Designing a nanobody against an Acinetobacter DUF1795 protein

How does a binder grip a surface that water already serves well? The site on this target, a DUF1795 domain-containing protein from Acinetobacter, is rich in glutamate, serine, threonine and other polar residues. Covering such groups strips away their water, and a binder has to repay that cost through hydrogen bonds and close fit.

The target sequence is: MKKYELEISYPHQEEDEAEQLGSLSAEEILSTFKSINWQQLRILQLQMQAAITTFTVTDSDTEQSIQITLNELAPSGQLEFRLESDIEVEAQHKILGLFSLKNKDYVSFRSLTMSQVQQYLMTFLNEDLDSLKTQYQSGHSVSPISAASKA

The starting nanobody is: EVQLVESGGGLVQPGGSLRLSCAASGFTFSSYYMSWVRQAPGKGLEWIGRITRSGTTDYNPSLKSLVTISRDNSKNTLYLQMNSLRAEDTATYYCARDLSGGSKVFLGFLDYWGQGTTVTVSS

Structure prediction before any mutation:
């Protein structure tokens, strides 16, 4: 049975208090994600000016991780998620005829709805990293500068 | 909007020291871990280290003896102290907001980056 490590950090927690929920199956990870009241956590995060909520899943065999968070600046109070990872991709930076042939980047997705983030979580839990990489590469260029320019 | 602005870069002699600053705005600075990353010309990104909300630090083992990260939450400022600099430390230095709330740190967890400040170590 495939196992994952789950770590959850809540906005009101003191430093280094992320909860280690131990070795879980894919089904248990998804059930836990669905059981969280994300709307309440978003409100708490805004009210307390505390650390963001993070939901981090690590594959016990490969040690690759994804981390799901709420976008604290999402407009109108709607839930908007981010998914970050340490899943490496080779990506080209496309700026008017220039390519970075050796840049590495990591799979990430922003502005995700609840349905979309659950779908990506399931894709990771099904070990379909190629699908995640393809989705990321088709829509993004890789650069630490591009993240900065978006800010 | 989230903004991170590095400063303090410049030309420094080998063996010298330099302190970089990162001014943060547009988010609750004290609620986030922060990281420093560098990129030498023609090279890939190299994670330097991070600092937790309360000031506990983790460093890239290869750089641990050369760097010290600190923060001043009352000034929304992150610092990188570098000592005994060598030519290979020539790079653009970035601060980044770190989404890590736990034990694992990866470049993919850095969601907002500054524009960078350039450090040149040269005779």
């Amino acid at each position: 049975m495939k196992k994952y490590e789950l770590e959850i950090s809540y906005p009101h927690q003191e430093e280094d208090e992320a909860e280690q929920l131990g070795s879980l199956s894919a089904e248990e990870i998804l059930s836990t994600f669905k059981s969280i009241n994300w709307q309440q956590l978003r409100i708490l995060q805004l009210q307390m000016q505390a650390a963001i909520t993070t939901f981090t899943v690590t594959d016990s065999d490969t040690e690759q991780s994804i981390q799901i968070t709420l976008n604290e600046l999402a407009p109108s109070g709607q839930l908007e998620f981010r998914l970050e990872s340490d899943i490496e991709v080779e990506a080209q930076h496309k700026i008017l005829g220039l390519f970075s042939l050796k840049n590495k980047d990591y799979v990430s997705f922003r502005s995700l709805t609840m349905s979309q983030v659950q779908q990506y979580l399931m894709t990771f839990l099904n070990e379909d990293l190629d699908s995640l990489k393809t989705q990321y590469q088709s829509g993004h260029s890789v650069s630490p500068i591009s993240a900065a320019s978006k800010a | 909007e989230v903004q991170l602005v590095e400063s303090g870069g410049g030309l420094v002699q080998p063996g010298g020291s330099l302190r970089l600053s990162c001014a943060a705005s547009g988010f609750t600075f004290s609620s986030y871990y922060m990281s420093w990353v560098r990129q030498a010309p023609g090279k890939g990104l190299e994670w330097i280290g991070r600092i937790t909300r309360s000031g506990t630090t983790d460093y890239n083992p290869s750089l641990k003896s050369l760097v010290t990260i600190s923060r001043d939450n009352s000034k929304n400022t992150l610092y990188l102290q570098m000592n005994s600099l060598r030519a290979e430390d020539t790079a653009t230095y970035y601060c980044a907001r770190d989404l890590s709330g736990g034990s694992k740190v990866f470049l993919g967890f850095l969601d907002y980056w500054g524009q960078g400040t350039t450090v040149t170590v040269s005779s």

All structures and binding effects here are computed predictions rather than measurements. Each candidate makes one or more swaps in the incumbent, the best binder so far. Residues are numbered sequentially along each chain, not by an antibody scheme, and CDR1, CDR2 and CDR3 are the nanobody's binding loops.

1. The starting nanobody has no reliable placement on the target, so its contacts are unknown. With Ser100→Asp + Ser103→Thr in CDR3, is predicted binding increased, decreased or unchanged? Prediction: Decreased. This candidate cannot be placed reliably either, so no contacts explain the result. The start remains the incumbent.

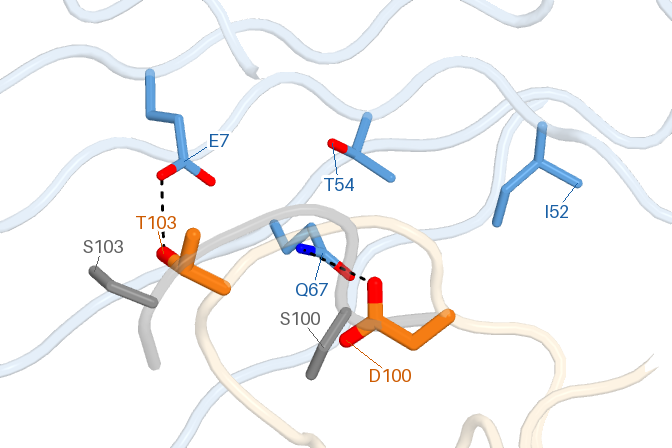
Ser100→Asp + Ser103→Thr, with old side chains in gray, new ones in orange, and target Glu7, Ile52, Thr54 and Gln67 in blue. The close-ups each come from a single predicted structure, whose polar contacts are dashed; only those that persist from model to model count as bonds in the text.

2. Tyr33→Ser + Phe109→Ala replaces aromatic residues in CDR1 and CDR3, again with no known contacts. Would you expect affinity to go up or down? Prediction: Up, by a lot, and this becomes the incumbent. The binder now has a defined pose, with Ser33 hydrogen-bonding to target Glu15 and Ala109 grazing target Glu84. One or both rings may have obstructed docking, but the swaps cannot be credited separately.

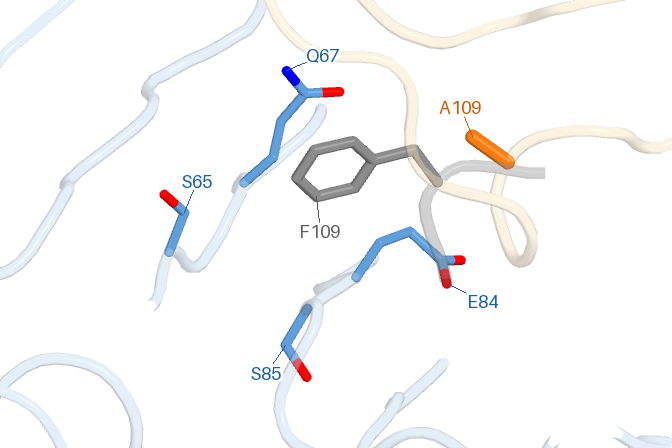
Phe109→Ala with target Ser65, Gln67, Glu84 and Ser85.

3. In CDR3, the backbone of Gly108 hydrogen-bonds to target Arg110. Is Gly108→Trp predicted to bind worse than the incumbent? Prediction: Yes, far worse. The binder no longer settles convincingly on the target. Glycine needs little room and permits unusual backbone angles, and the loop may depend on either property.

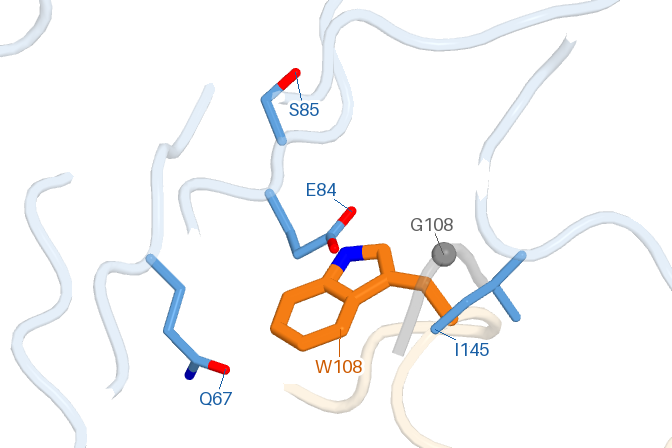
Gly108→Trp with target Gln67, Glu84, Ser85 and Ile145.

4. Thr52 in CDR2 rests against target Glu15. Does Thr52→His favor or disfavor modelled binding? Prediction: Favors it, and the swap is kept. His52 also lies against target Glu15, and its ring may fit there better. The pose shifts, bringing binder Tyr94, Lys104 and Leu107 against target Leu98, Thr56 and Tyr106, respectively. Binder Tyr32 leaves target Ala50, and binder Ser33 and Arg53 lose their hydrogen bonds to target Glu15 and Gln13.

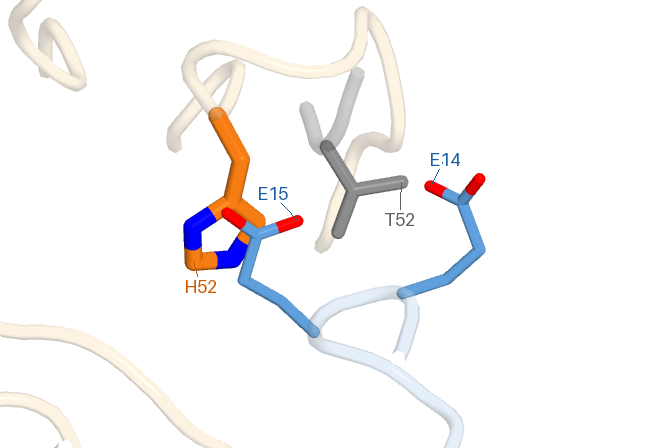
Thr52→His with target Glu14 and Glu15.

5. Ser30 in CDR1 only brushes target Ala50. Would Ser30→Val make the binder better? Prediction: Probably not; it looks unchanged, and the incumbent stays. Valine makes the same glancing contact, while binder Tyr94 parts from target Leu98. The position seems too peripheral for a greasier side chain to matter.

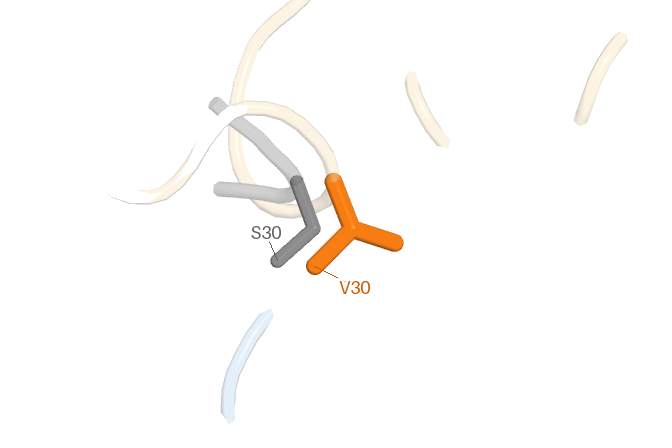
Ser30→Val, with no target residue close enough to draw.

6. Gly102 in CDR3 lightly touches target Glu7, Glu15, Ala18 and Thr54. How would you classify predicted binding after Gly102→His: increased, decreased or unchanged? Prediction: Greatly decreased. The His102 backbone hydrogen-bonds to target Glu7, and binder Lys104 gains hydrogen bonds to target Glu63 and Ser65. But the pose moves, and binder Tyr94, Leu99 and Lys104 lose packing contacts. Making room for the ring probably unseats the loop.

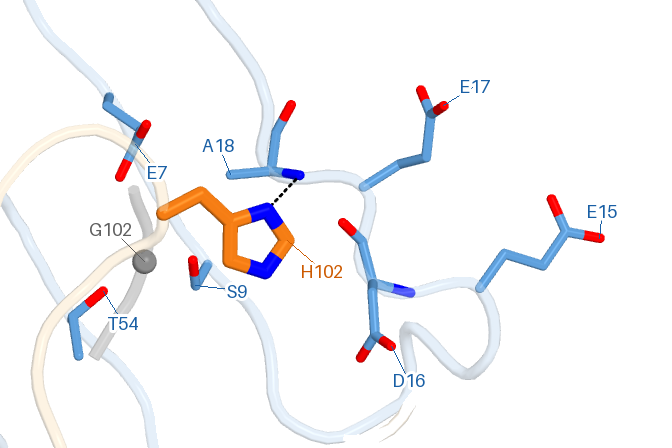
Gly102→His with target Glu7, Glu15, Ala18 and Thr54 among its neighbors.

7. Gly102→Gln + Lys104→Tyr changes that same glycine and a CDR3 lysine lying against target Thr56 and Thr58. In your opinion, does predicted affinity rise or fall? Prediction: It falls steeply. Gln102 hydrogen-bonds to target Glu7, Glu15 and Ala18, and Tyr104 to target Thr58. In the altered pose, however, binder Leu99 leaves target Arg82 and binder Leu107 leaves target Tyr106. Crowding at position 102 would fit this result and the previous one, though the tyrosine may share the blame.

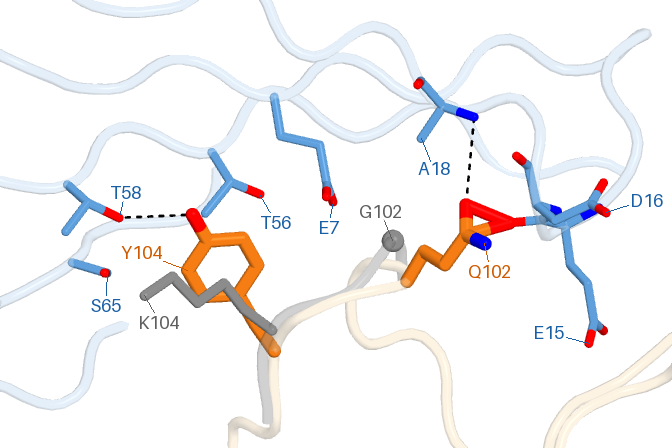
Gly102→Gln + Lys104→Tyr with target Glu7, Glu15, Asp16, Ala18, Thr56, Thr58 and Ser65.

8. His52 in CDR2 sits against the acidic target Glu15. Is His52→Lys expected to bind worse than the incumbent? Prediction: Yes, worse. Lysine touches the glutamate without forming a salt bridge. Elsewhere, binder Lys104 trades packing against target Thr56 for a hydrogen bond to target Ser65. The shape of histidine may matter more here than a positive charge on a flexible chain.

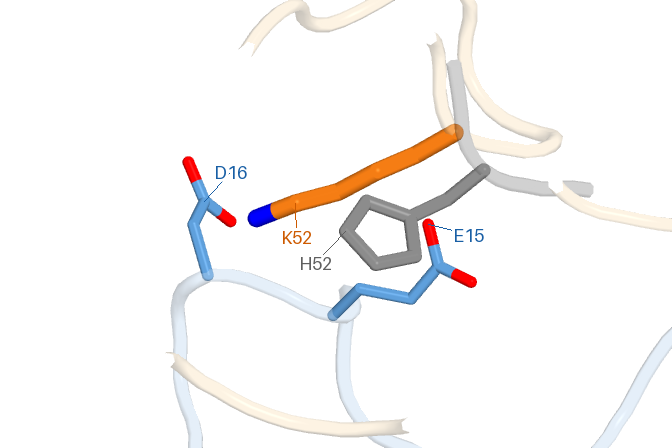
His52→Lys with target Glu15 and Asp16.

9. Leu107 in CDR3 leans on target Tyr106. Does Leu107→Ile help or hinder modelled binding? Prediction: Hinders it. Isoleucine finds no lasting contact, and binder Ala109 comes away from target Glu84, although new hydrogen bonds appear elsewhere. These side chains are isomers, so moving the branch nearer the backbone probably spoils the fit against the aromatic ring.

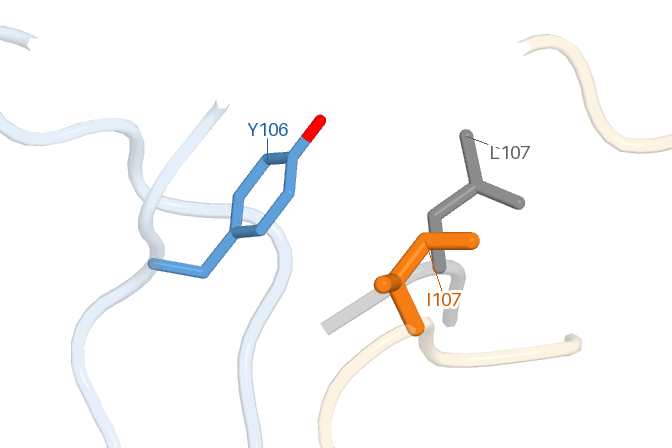
Leu107→Ile with target Tyr106.

10. Phe29 in CDR1 has no consistent contact with the target. Would Phe29→Ile improve the binder? Prediction: Probably, yes, and this candidate becomes the incumbent. Ile29 has no consistent contact either, so the interface does not explain the gain. An indirect effect on how CDR1 packs is possible.

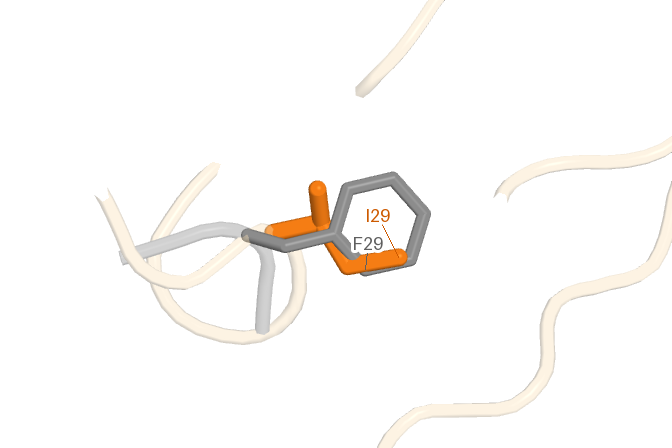
Phe29→Ile, with no target residue near enough to show.

11. Ser31 in CDR1 has no stable target partner, while Ser103 in CDR3 hydrogen-bonds to target Glu7 through backbone and side chain. Does Ser31→Asp + Ser103→Tyr leave computed binding increased, decreased or unchanged? Prediction: Sharply decreased. Tyr103 lies against target Glu7 but hydrogen-bonds instead to the backbone of target Glu15 and Asp16. The pose changes, and binder Gly108 loses its bond to target Arg110. Losing serine's hold on the carboxylate is a plausible cause, but the aspartate may contribute.

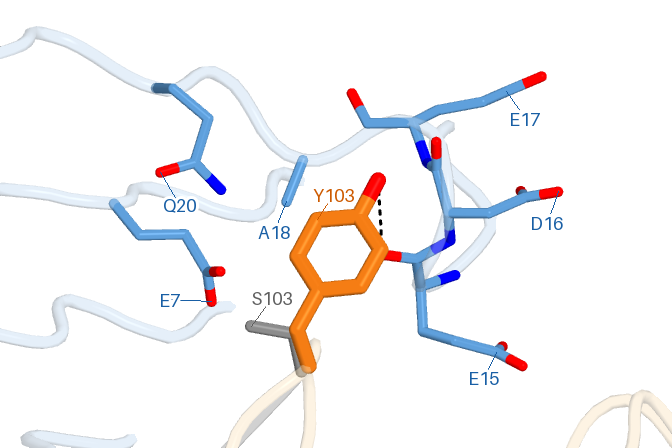
Ser103→Tyr with nearby target residues, including Glu7, Glu15 and Asp16.

12. Ser54 in CDR2 hydrogen-bonds to target Glu15 and, backbone to backbone, to target Ala50; binder Gly108 bonds to target Arg110. Which way do you think Ser54→Asn + Gly108→Val pushes predicted affinity? Prediction: Down. Those bonds give way to packing, Asn54 against target Glu14 and Val108 against target Glu84, Tyr106 and Ser108. The shifted pose adds a salt bridge from binder Arg53 to target Glu15, apparently too little compensation. Neither swap can be singled out.

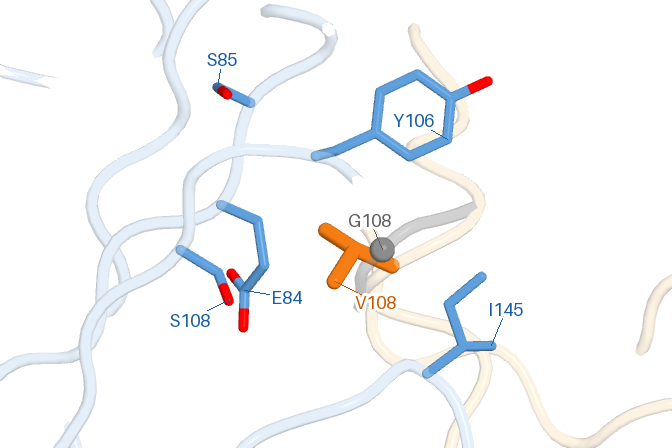
Gly108→Val with target Glu84, Ser85, Tyr106, Ser108 and Ile145.

13. Phe106 in CDR3 lies across target strand residues Ser65, Ile66, Gln67, Glu84 and Ser85. Is Phe106→Tyr predicted to bind worse than the incumbent? Prediction: No, they are comparable, and phenylalanine stays. The new ring covers much the same patch, reaches target Asp86 and hydrogen-bonds to target Ser65. That bond may only repay the cost of taking the hydroxyl out of water.

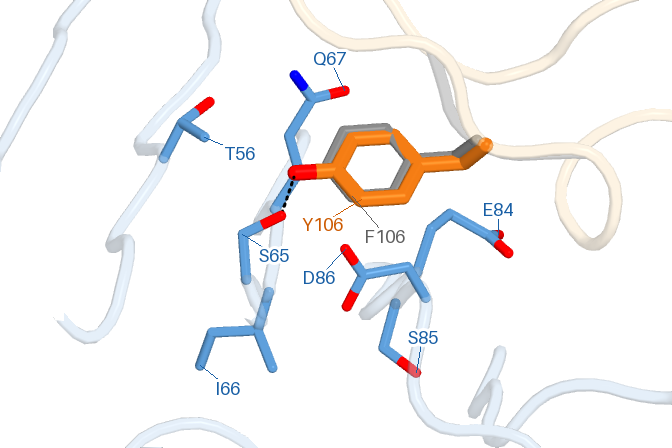
Phe106→Tyr with target Thr56, Ser65, Ile66, Gln67, Glu84, Ser85 and Asp86.

14. Gly108→Leu replaces the CDR3 glycine whose backbone bonds to target Arg110. Does it favor or disfavor computed binding? Prediction: Strongly disfavors it. Leucine reaches target Tyr106, but the backbone bond disappears and the binder moves, giving up packing against target Ile52, Ile66 and Arg82. Taken with the tryptophan and valine candidates, this suggests that a bulky side chain here keeps the backbone from its partner.

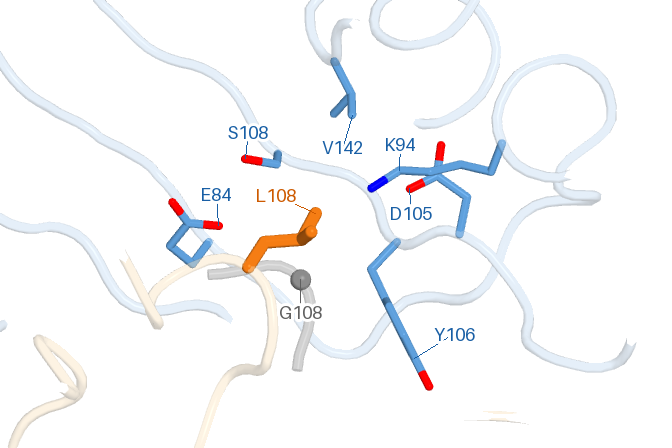
Gly108→Leu with nearby target residues, including Glu84, Tyr106 and Ser108.

15. In CDR3, the Gly101 backbone hydrogen-bonds to target Gln67, and Leu107 touches target Tyr106. Would Gly101→Tyr + Leu107→Phe make a better binder? Prediction: Probably not; it looks much worse. Both contacts survive, and Tyr101 adds packing against target Ser9, Glu15, Ile52 and Thr54. Yet the pose shifts and binder Gly108 loses its bond to target Arg110. Added bulk at either position may displace the loop.

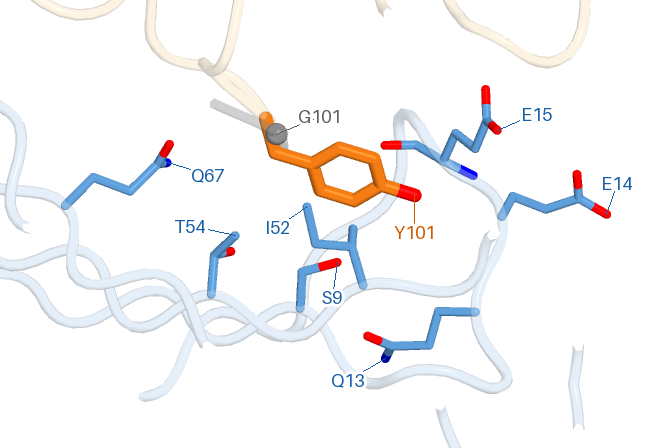
Gly101→Tyr with nearby target residues, including Ser9, Glu15, Ile52, Thr54 and Gln67.

16. His52→Thr replaces the CDR2 ring resting on target Glu15, now in a binder carrying Ile29. Is expected binding increased, decreased or unchanged? Prediction: Decreased. Threonine still touches the glutamate, which in the shifted pose also gains a hydrogen bond from binder Ser33 and a salt bridge from binder Arg53. These gains do not explain the decline, but the preference for histidine agrees with candidates 4 and 8.

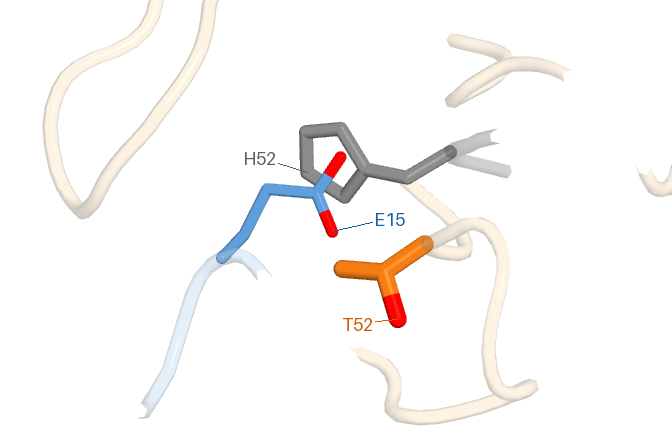
His52→Thr with target Glu15.

17. Gly101→Arg puts a long cationic side chain where the CDR3 backbone bonds to target Gln67. Would you say modelled affinity goes up or down? Prediction: Far down. Arginine keeps that bond, contacts target Glu15, Ile52 and Thr54, and hydrogen-bonds to the backbone of target Ala50. But the binder shifts, separating its Leu99 from target Arg82 and breaking its Gly108 bond to target Arg110. The local gains seem to cost the rest of the loop its fit.

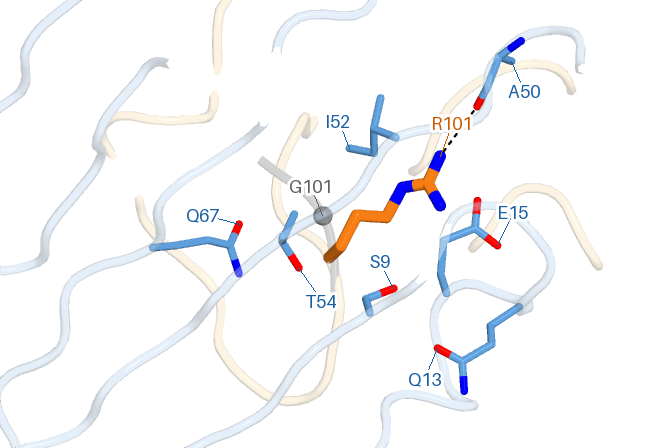
Gly101→Arg with nearby target residues, including Glu15, Ala50, Ile52, Thr54 and Gln67.

18. Gly101→Phe puts a nonpolar ring on the same residue, the backbone partner of target Gln67. Is its predicted binding worse than the incumbent's? Prediction: Yes, far worse. Phe101 keeps the bond and meets target Ile52 and Thr54, but the pose moves. Binder Ser103 and Gly108 lose their backbone hydrogen bonds, and binder Phe106 leaves target Glu84. Since aromatic and charged replacements fare alike, the likely problem is size or lost backbone freedom.

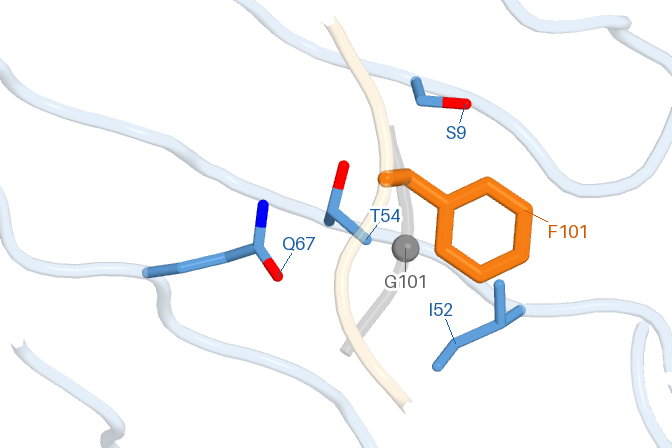
Gly101→Phe with target Ser9, Ile52, Thr54 and Gln67.

The best design overall is candidate 10, carrying Phe29→Ile + Tyr33→Ser + Thr52→His + Phe109→Ala. It is predicted to bind far better than the start, with a confidently modelled interface.

Its sequence is: EVQLVESGGGLVQPGGSLRLSCAASGFTISSYSMSWVRQAPGKGLEWIGRIHRSGTTDYNPSLKSLVTISRDNSKNTLYLQMNSLRAEDTATYYCARDLSGGSKVFLGALDYWGQGTTVTVSS

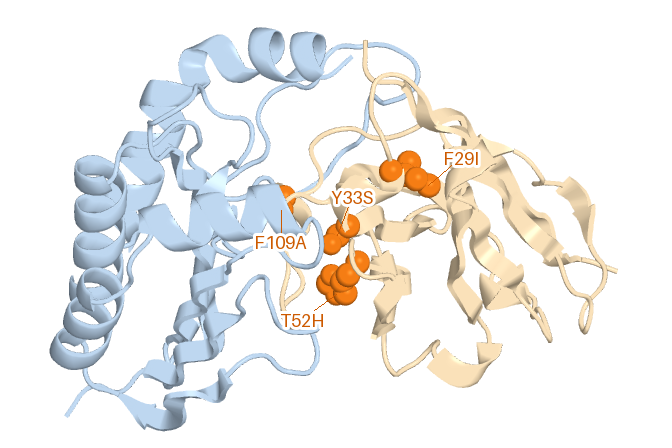
The final complex, with the target in pale blue, the binder in pale orange and side chains that differ from the start as orange spheres.

So what does this target want from a binder? The predictions favor a CDR3 that lies close enough to use its backbone, with Gly101, Ser103 and Gly108 hydrogen-bonding to target Gln67, Glu7 and Arg110, respectively. They favor keeping glycine at binder positions 101, 102 and 108, and probably serine at 103. For packing, binder position 106 takes phenylalanine or tyrosine, while 107 prefers leucine to isoleucine. Binder Leu99, Lys104 and Tyr112 extend the contact to target Arg82, Thr56 and Lys150, respectively.

In CDR2, the predictions favor histidine at 52 against target Glu15. Beside it, binder Ser54 hydrogen-bonds to the same glutamate and binder Arg53 forms a salt bridge with target Glu72. They also favor the binder's small Ser33 and Ala109, tested only together, and Ile29 away from the interface. What they disfavor most is bulk in place of those CDR3 glycines, where new contacts repeatedly come at the expense of existing ones.